Reshaping a minibinder for an Arcobacteraceae RNA-binding protein

The starting design was a helical minibinder of 75 residues that laid its second and third helices, and part of its first, against a largely helical face of an RNA-binding protein from Arcobacteraceae.

Target sequence: MIKNFIESYVKLIASNPDSIPVSEKQIDDTFIEVTISADTHDVGKLIGKNGNMINALKTMANGCKAKDGVSYKIQVVAN

Starting design: SPTKGEQAVLDAFDSIGKKFGKKAKKDVIAMVEATAKLPEKKFKKLKELLSEAEGIDFKGVTKKELKKAIKIAKQ

Predicted structure:
């Protein structure tokens, strides 16, 4: 659901979309952690200047929260 | 006055600002602005994703309308 949105978006903007695994882990009934693993070049694109891109993704994910009732934590790690 | 497409985008930005605050609204505007520069095929796919996320149909919104809405929102 929100993982599919995040995955589709990051693959649209990435230079190397085949190397961006996205996973999720249920922390509790209302909290999911989403991890985006990307190479160093694409990590910068995902975070953006002053974190604006990753923060926008977090905002959009929380907008989807009304559909799911779940909060999302999103992190990007280099692979 | 804004077209219906332009207004739909402005309403979405305002909704985000009301729900999440001015900082979040600015960050989303910056993200949408960056994606509006993508080739038309990728832009079309992005519109589908955003419509799913916001629950608002952006299908009819043109790239020109989106860019103008961004310009208005940044004023």
């Amino acid at each position: 659901m929100i993982k599919n949105f995040i995955e589709s978006y990051v693959k649209l903007i990435a230079s190397n979309p085949d190397s961006i695994p996205v996973s999720e882990k249920q922390i509790d009934d209302t909290f999911i952690e989403v991890t985006i693993s990307a190479d160093t070049h694409d990590v910068g694109k995902l975070i953006g200047k002053n974190g604006n891109m990753i923060n926008a993704l977090k905002t959009m994910a929380n907008g989807c929260k009304a559909k799911d009732g779940v909060s999302y934590k999103i992190q990007v790690v280099a692979n | 006055s804004p077209t219906k497409g332009e207004q739909a985008v402005l309403d979405a930005f305002d909704s985000i600002g009301k729900k999440f605050g001015k900082k979040a609204k600015k960050d989303v505007i910056a993200m949408v602005e960056a994606t509006a520069k993508l080739p038309e095929k990728k832009f079309k796919k992005l519109k589908e994703l955003l419509s799913e996320a916001e629950g608002i149909d952006f299908k009819g919104v043109t790239k020109k309308e989106l860019k103008k809405a961004i310009k208005i929102a940044k004023q």

On the binder's first helix, F20 rested against target T59, N62 and G63. From the second, D27 met target N52, N55 and A56, V28 covered target A56 and T59, and M31 lay among target Y9, M53 and A56. The third ran along target F5, S8, Y9 and L12.

All structures and outcomes here reflect a computed view of the interface, and none was measured in a laboratory. Each step was compared with the template, meaning the best design up to that point.

The first step, A34V, scored above the starting design. This position on the binder's second helix touched target M53 both before and after the edit. Valine has two more methyl groups than alanine and probably fitted more snugly against the nonpolar methionine. The variant became the template.

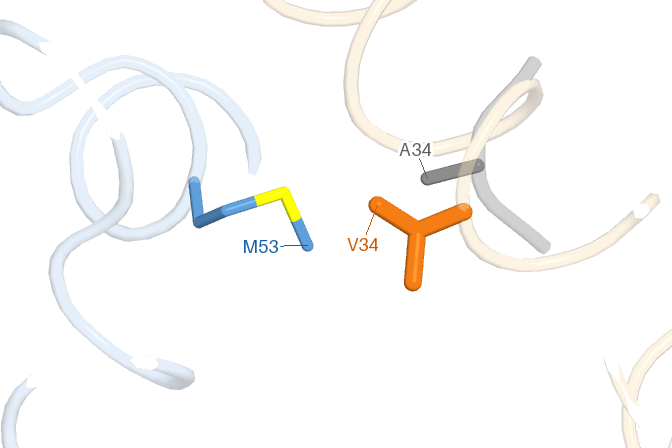
A34V is shown beside target M53, with the old side chain in gray, the new one in orange and the target in blue. Only one of the repeated predictions is pictured each time, with dashes for its possible hydrogen bonds; the text goes by what most predictions agree on, which may be fewer bonds.

Next came F20A+A24S+M31F, which scored below the template and was dropped. Binder F20 and A24 had both touched target T59, while M31 had reached target Y9, M53, A56 and M60. The variant could not be placed reliably on the target, so its contacts were unknown and no single edit could be blamed.

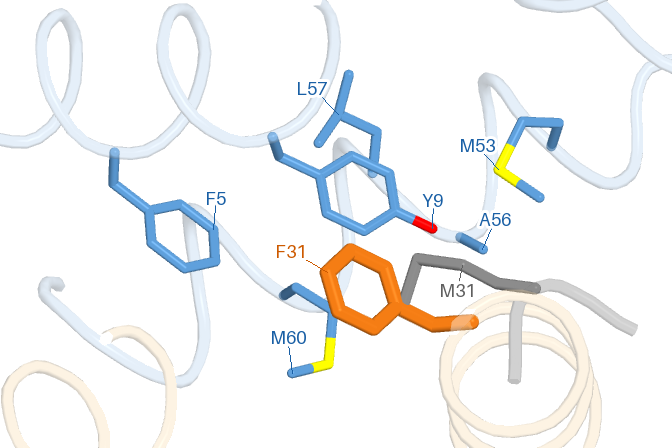
M31F is shown with target F5, Y9, M53, A56, L57 and M60.

L46A, on the third helix, scored far above the template. Leucine had touched target Y9 and L12, whereas alanine reached only Y9. Nearby, binder T35 and the backbone of M31 gained hydrogen bonds to target Y9, and binder V34 reached target I13. Binder A24 lost its contact with target T59, and K42 its hydrogen bond to the target L12 backbone. Removing bulk may have let the second helix settle around the tyrosine. The edit was carried forward.

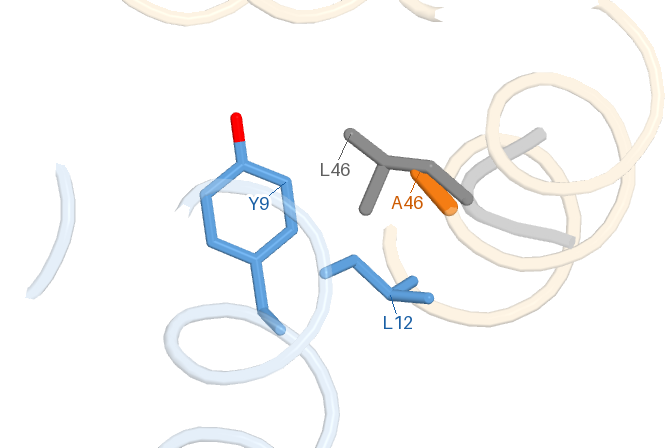
L46A appears next to target Y9 and L12.

With A30R+M31Y+L38M, the design scored far below the new template, which stayed in place. Binder A30 had met target N52, M31 had occupied the patch around target Y9, and the loop residue L38 had touched target I13. Larger side chains at 30 and 31 may have crowded the interface, but the predicted arrangement was too uncertain to tell.

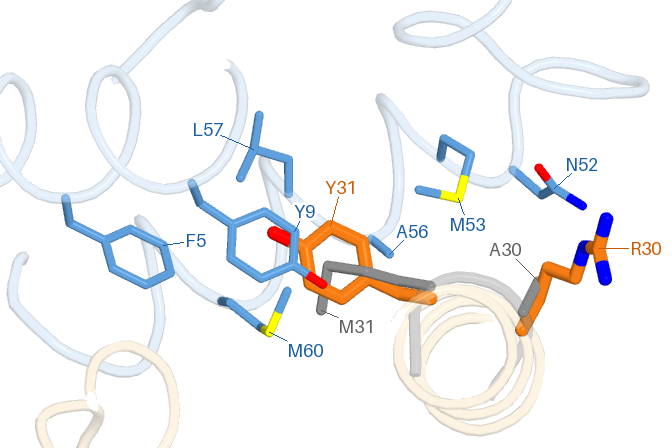
M31Y and A30R are drawn with target residues including Y9, N52, M53 and M60.

K42W scored below the template and was not kept. Lysine and tryptophan both leaned on target L12 from the third helix, so the large ring found no new partner. The contacts did not explain the decline.

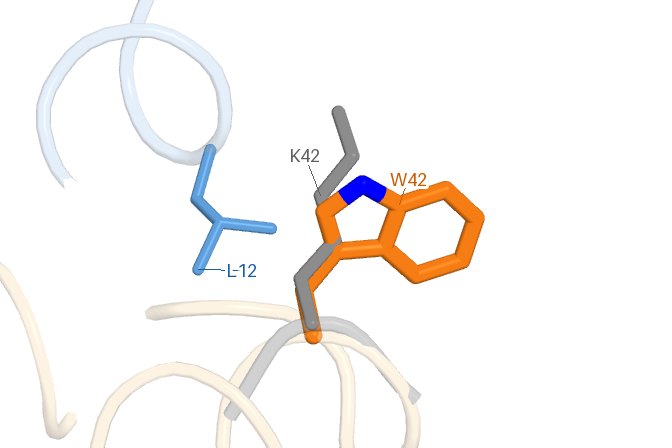
K42W is shown beside target L12.

The step F20R+A30E+L49F scored far below the template. Arginine only grazed target T59 and G63, where phenylalanine had made steady contact. Binder E30 added target A56, and F49 exchanged target Y9 for L12. Meanwhile, binder D27 moved from target N52 and N55 to a hydrogen bond with T59, and V28 left target A56. The edits together seemed to unseat the second helix, and all were discarded.

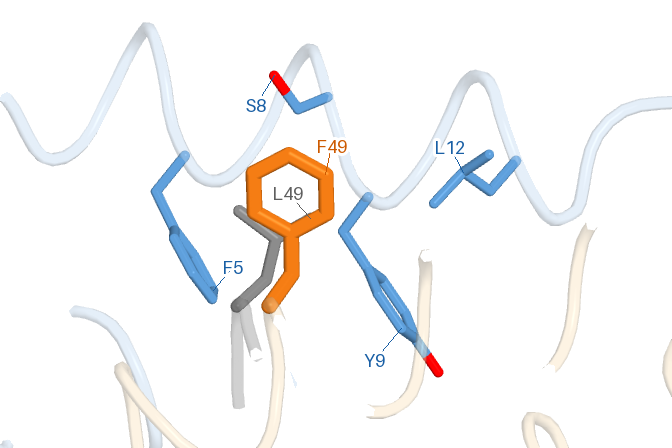
L49F appears among target F5, S8, Y9 and L12.

A46G scored about level with the template. Alanine had touched target Y9, while glycine merely brushed target L12. Alongside L46A, this suggested that leaving room at position 46 mattered more than making a contact there. Alanine stayed.

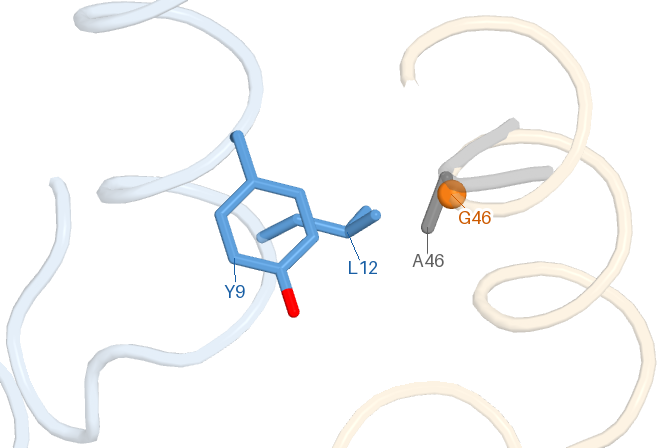
A46G is drawn with target Y9 and L12.

For D27E+M31F+I70L, the score fell below the template's. Binder E27 gained a hydrogen bond to target N55 but lost target A56, and A30 left target N52. Binder F31 kept methionine's partners and added target L57, yet its backbone no longer bonded to target Y9. Position 70, on the fourth helix, had no lasting target contact in either form. A rigid ring may have fitted less well than flexible methionine, though this step did not isolate it. The template was unchanged.

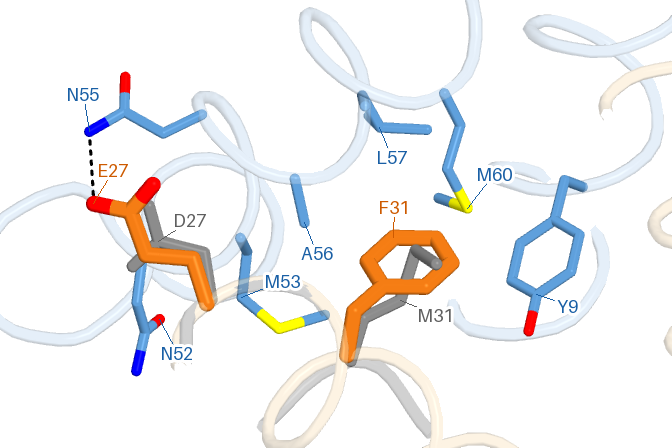
M31F and D27E are shown with target residues including Y9, N52, N55 and L57.

K45Y left the score about where it was. On the third helix, tyrosine kept lysine's contact with target L12 and also reached target S8. The wider coverage brought no evident benefit, and lysine was retained.

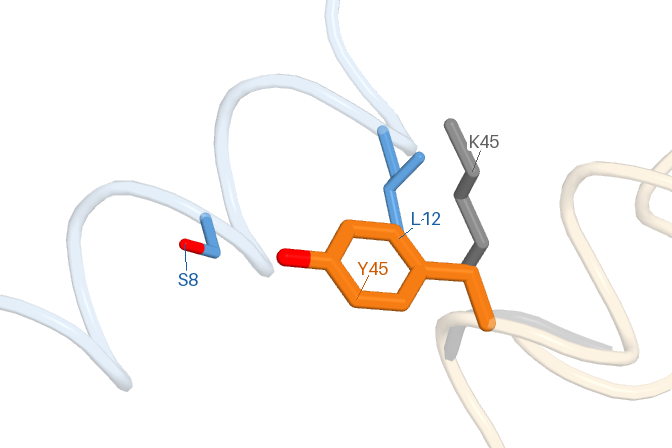
K45Y appears beside target S8 and L12.

I16Q+D27T+A53S scored far below the template and was set aside. The binder shifted on the target, with T27 meeting target T59 and M60 instead of N52, N55 and A56. Binder Q16 lost isoleucine's faint touch on target T59, although S53 still met target F5. Binder F20 also left target T59 and N62, and V28 left target A56. The displacement probably mattered more than any one contact.

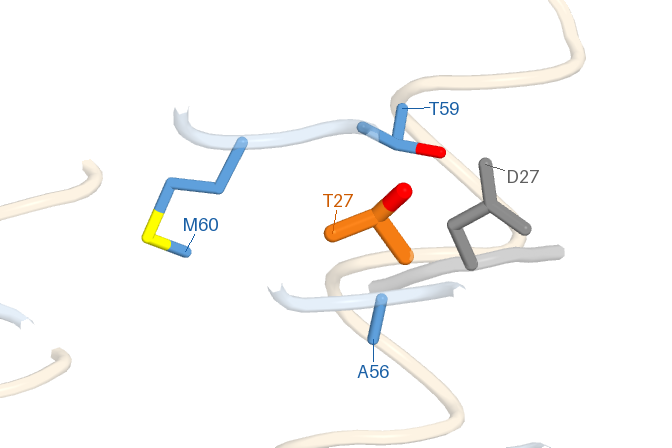
D27T is shown with target A56, T59 and M60, with the old binder laid onto the new pose.

A12F+A53L+E54T scored above the template. On the first helix, F12 reached target M60, where alanine had made no steady contact. On the third, L53 kept target F5 and added M60 and C64, while T54 only skimmed M60, which glutamate had touched. Binder I16, V28 and L38 gained target T59, M60 and L12, respectively. Fuller nonpolar cover around target M60 was a plausible reason, although no edit could be credited alone. All three entered the template.

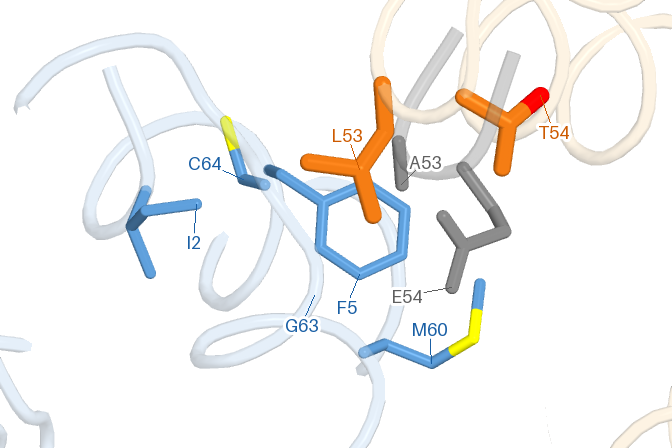
A53L and E54T are drawn with target I2, F5, M60, G63 and C64.

Against this template, F20N scored about the same. Asparagine held on to target T59 but gave up N62 and G63, which suggested that the ring's extra contacts contributed little in this background. The template kept phenylalanine.

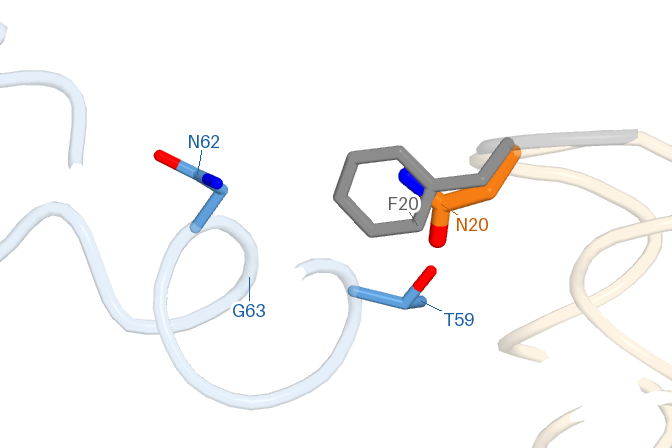
F20N appears with target T59, N62 and G63.

The neighboring edit K19M also scored level with the template and was not adopted. Lysine had only brushed target G63, and methionine made no steady contact, consistent with a position at the fringe of the interface.

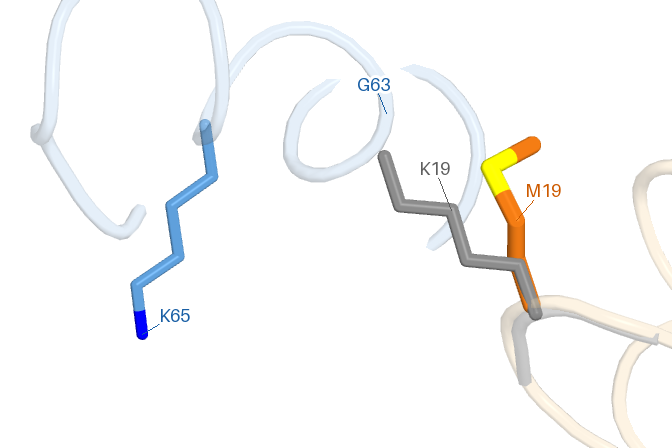
K19M is shown near target G63 and K65.

K45E scored on a par with the template. Glutamate touched target L12 as lysine had, although binder L38 lost its contact with that leucine. Since the charge was reversed with little effect, a positive side chain seemed unnecessary here. Lysine again remained.

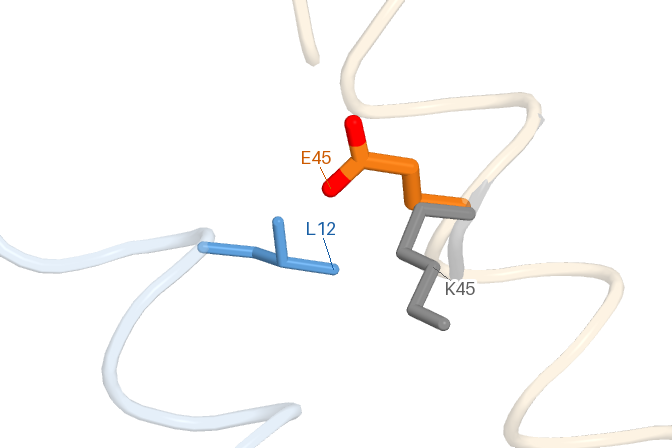
K45E is drawn beside target L12.

A24V+A30G+A46T scored far below the template. Binder V24 and T46 made firmer contact with target T59 and Y9, respectively, while G30 nearly lost target N52. Binder I16 and V28 came away from target T59, even as K19 and K42 gained hydrogen bonds to the target backbone at G63 and L12. Renewed bulk at 46 could have contributed, as could a second helix made less stable by glycine and valine. None of the edits was kept.

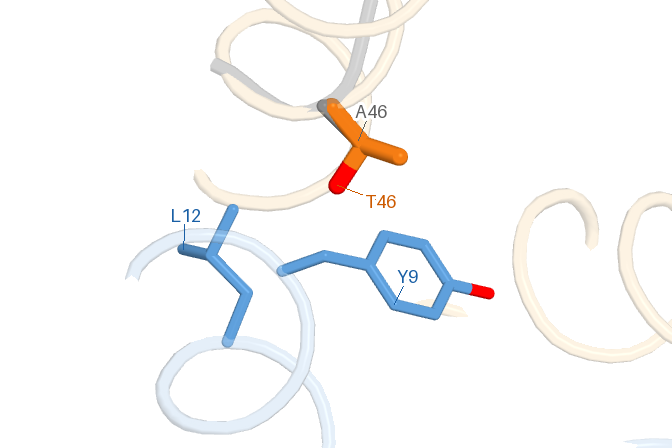
A46T appears next to target Y9 and L12.

The combination V28W+V34D+L53T scored far below the template too, and was dropped. Binder W28 kept valine's partners and added a hydrogen bond to the target A56 backbone. However, D34 lost target I13 and scarcely reached M53, while binder T53 lost target C64. Binder F12 also left target M60, and the M31 backbone lost its bond to target Y9. Polar groups facing nonpolar surface, possibly with crowding by tryptophan, were likely causes.

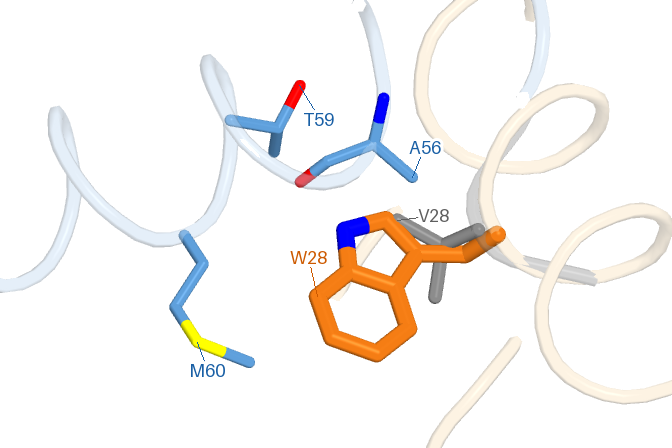
V28W is shown with target A56, T59 and M60.

A30Q made no real difference to the score, so alanine stayed. Both side chains met target N52 from the second helix, which suggested that this position had room for a longer, neutral residue but gained little from it.

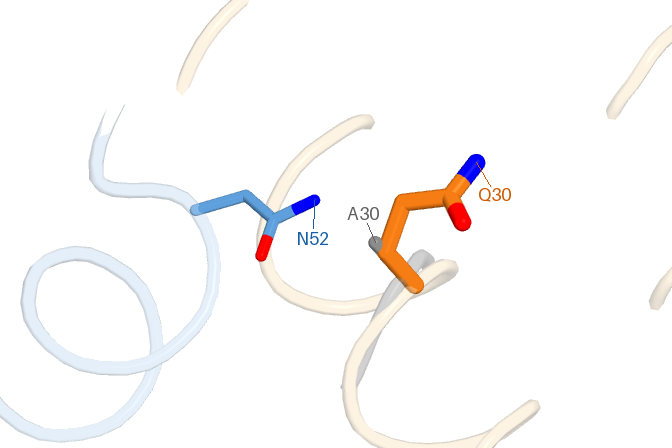
A30Q is drawn beside target N52.

With D27Q+M31E+T35W, the design scored far below the template. Binder Q27 bonded to target N52 through its backbone but left N55 and A56. Binder E31 and W35 both formed hydrogen bonds to target Y9, yet E31 lost target M60 and V34 lost target M53. Burying a charge in methionine's nonpolar site was a likely cost, though it could not be separated from the other edits. The template stood.

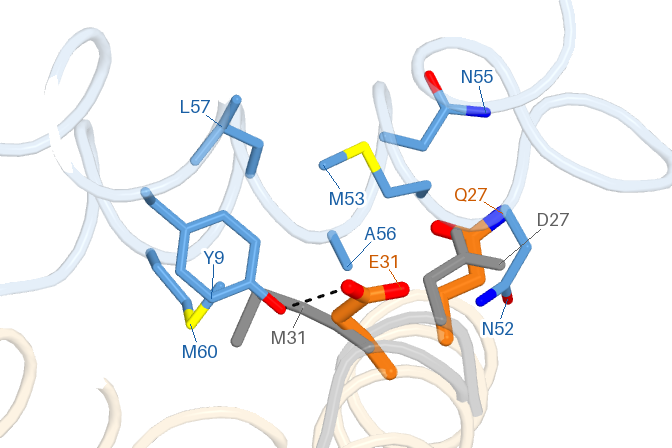
M31E and D27Q appear with target residues including Y9, N52, M53, A56 and M60.

L50M scored about even with the template and was not carried forward. On the third helix, methionine kept leucine's contact with target F5 and extended to Y9. Either nonpolar side chain appeared to serve.

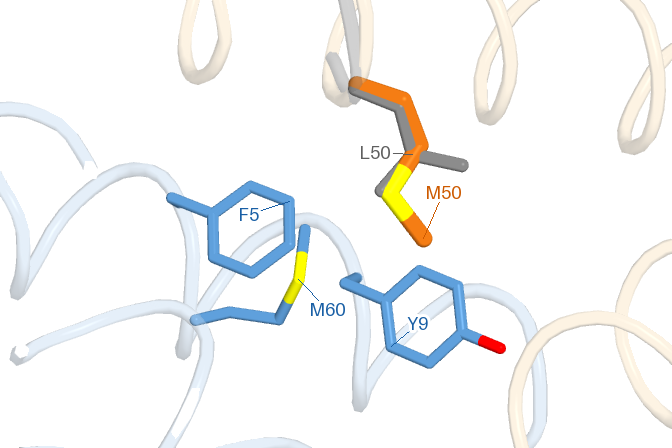
L50M is shown with target F5, Y9 and M60.

The best design overall carried A12F+A34V+L46A+A53L+E54T. It scored far above the starting design, and its interface was predicted with confidence.

Final design: SPTKGEQAVLDFFDSIGKKFGKKAKKDVIAMVEVTAKLPEKKFKKAKELLSELTGIDFKGVTKKELKKAIKIAKQ

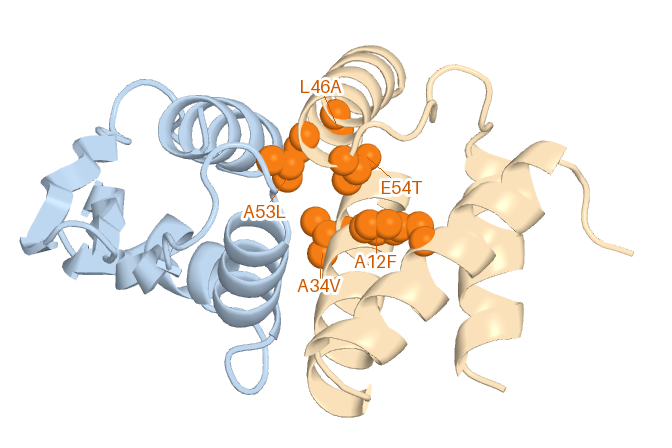
The whole final complex is shown with the target in pale blue, the binder in pale orange and the side chains that differ from the start as orange spheres.

For this target, the predictions favored a close nonpolar fit over F5, Y9, I13, M53, A56 and M60, together with hydrogen bonds to Y9. The binder's second helix carried the center of the interface through compact valines at 28 and 34 and a flexible methionine at 31, with T35 and the M31 backbone bonding to the tyrosine. Binder D27 sat by target N52 and N55, and L38 and L49 covered the stretch from target F5 to I13. Single edits gave the clearest support to valine over alanine at 34 and to a very small residue at 46. Larger nonpolar residues at 12 and 53, both reaching target M60, were favored as a set with T54. Binder positions 19, 20, 30, 45 and 50 tolerated the single edits tried.

The predictions disfavored leucine at 46 and tryptophan at 42. They also went against aromatic or charged residues at 31, replacements for D27, tryptophan at 28, and polar residues at 34 or 53, although that evidence came only from combined edits. Several low-scoring variants gained hydrogen bonds, so the preference appeared to be for a well-seated second helix over any extra polar contact that disturbed it.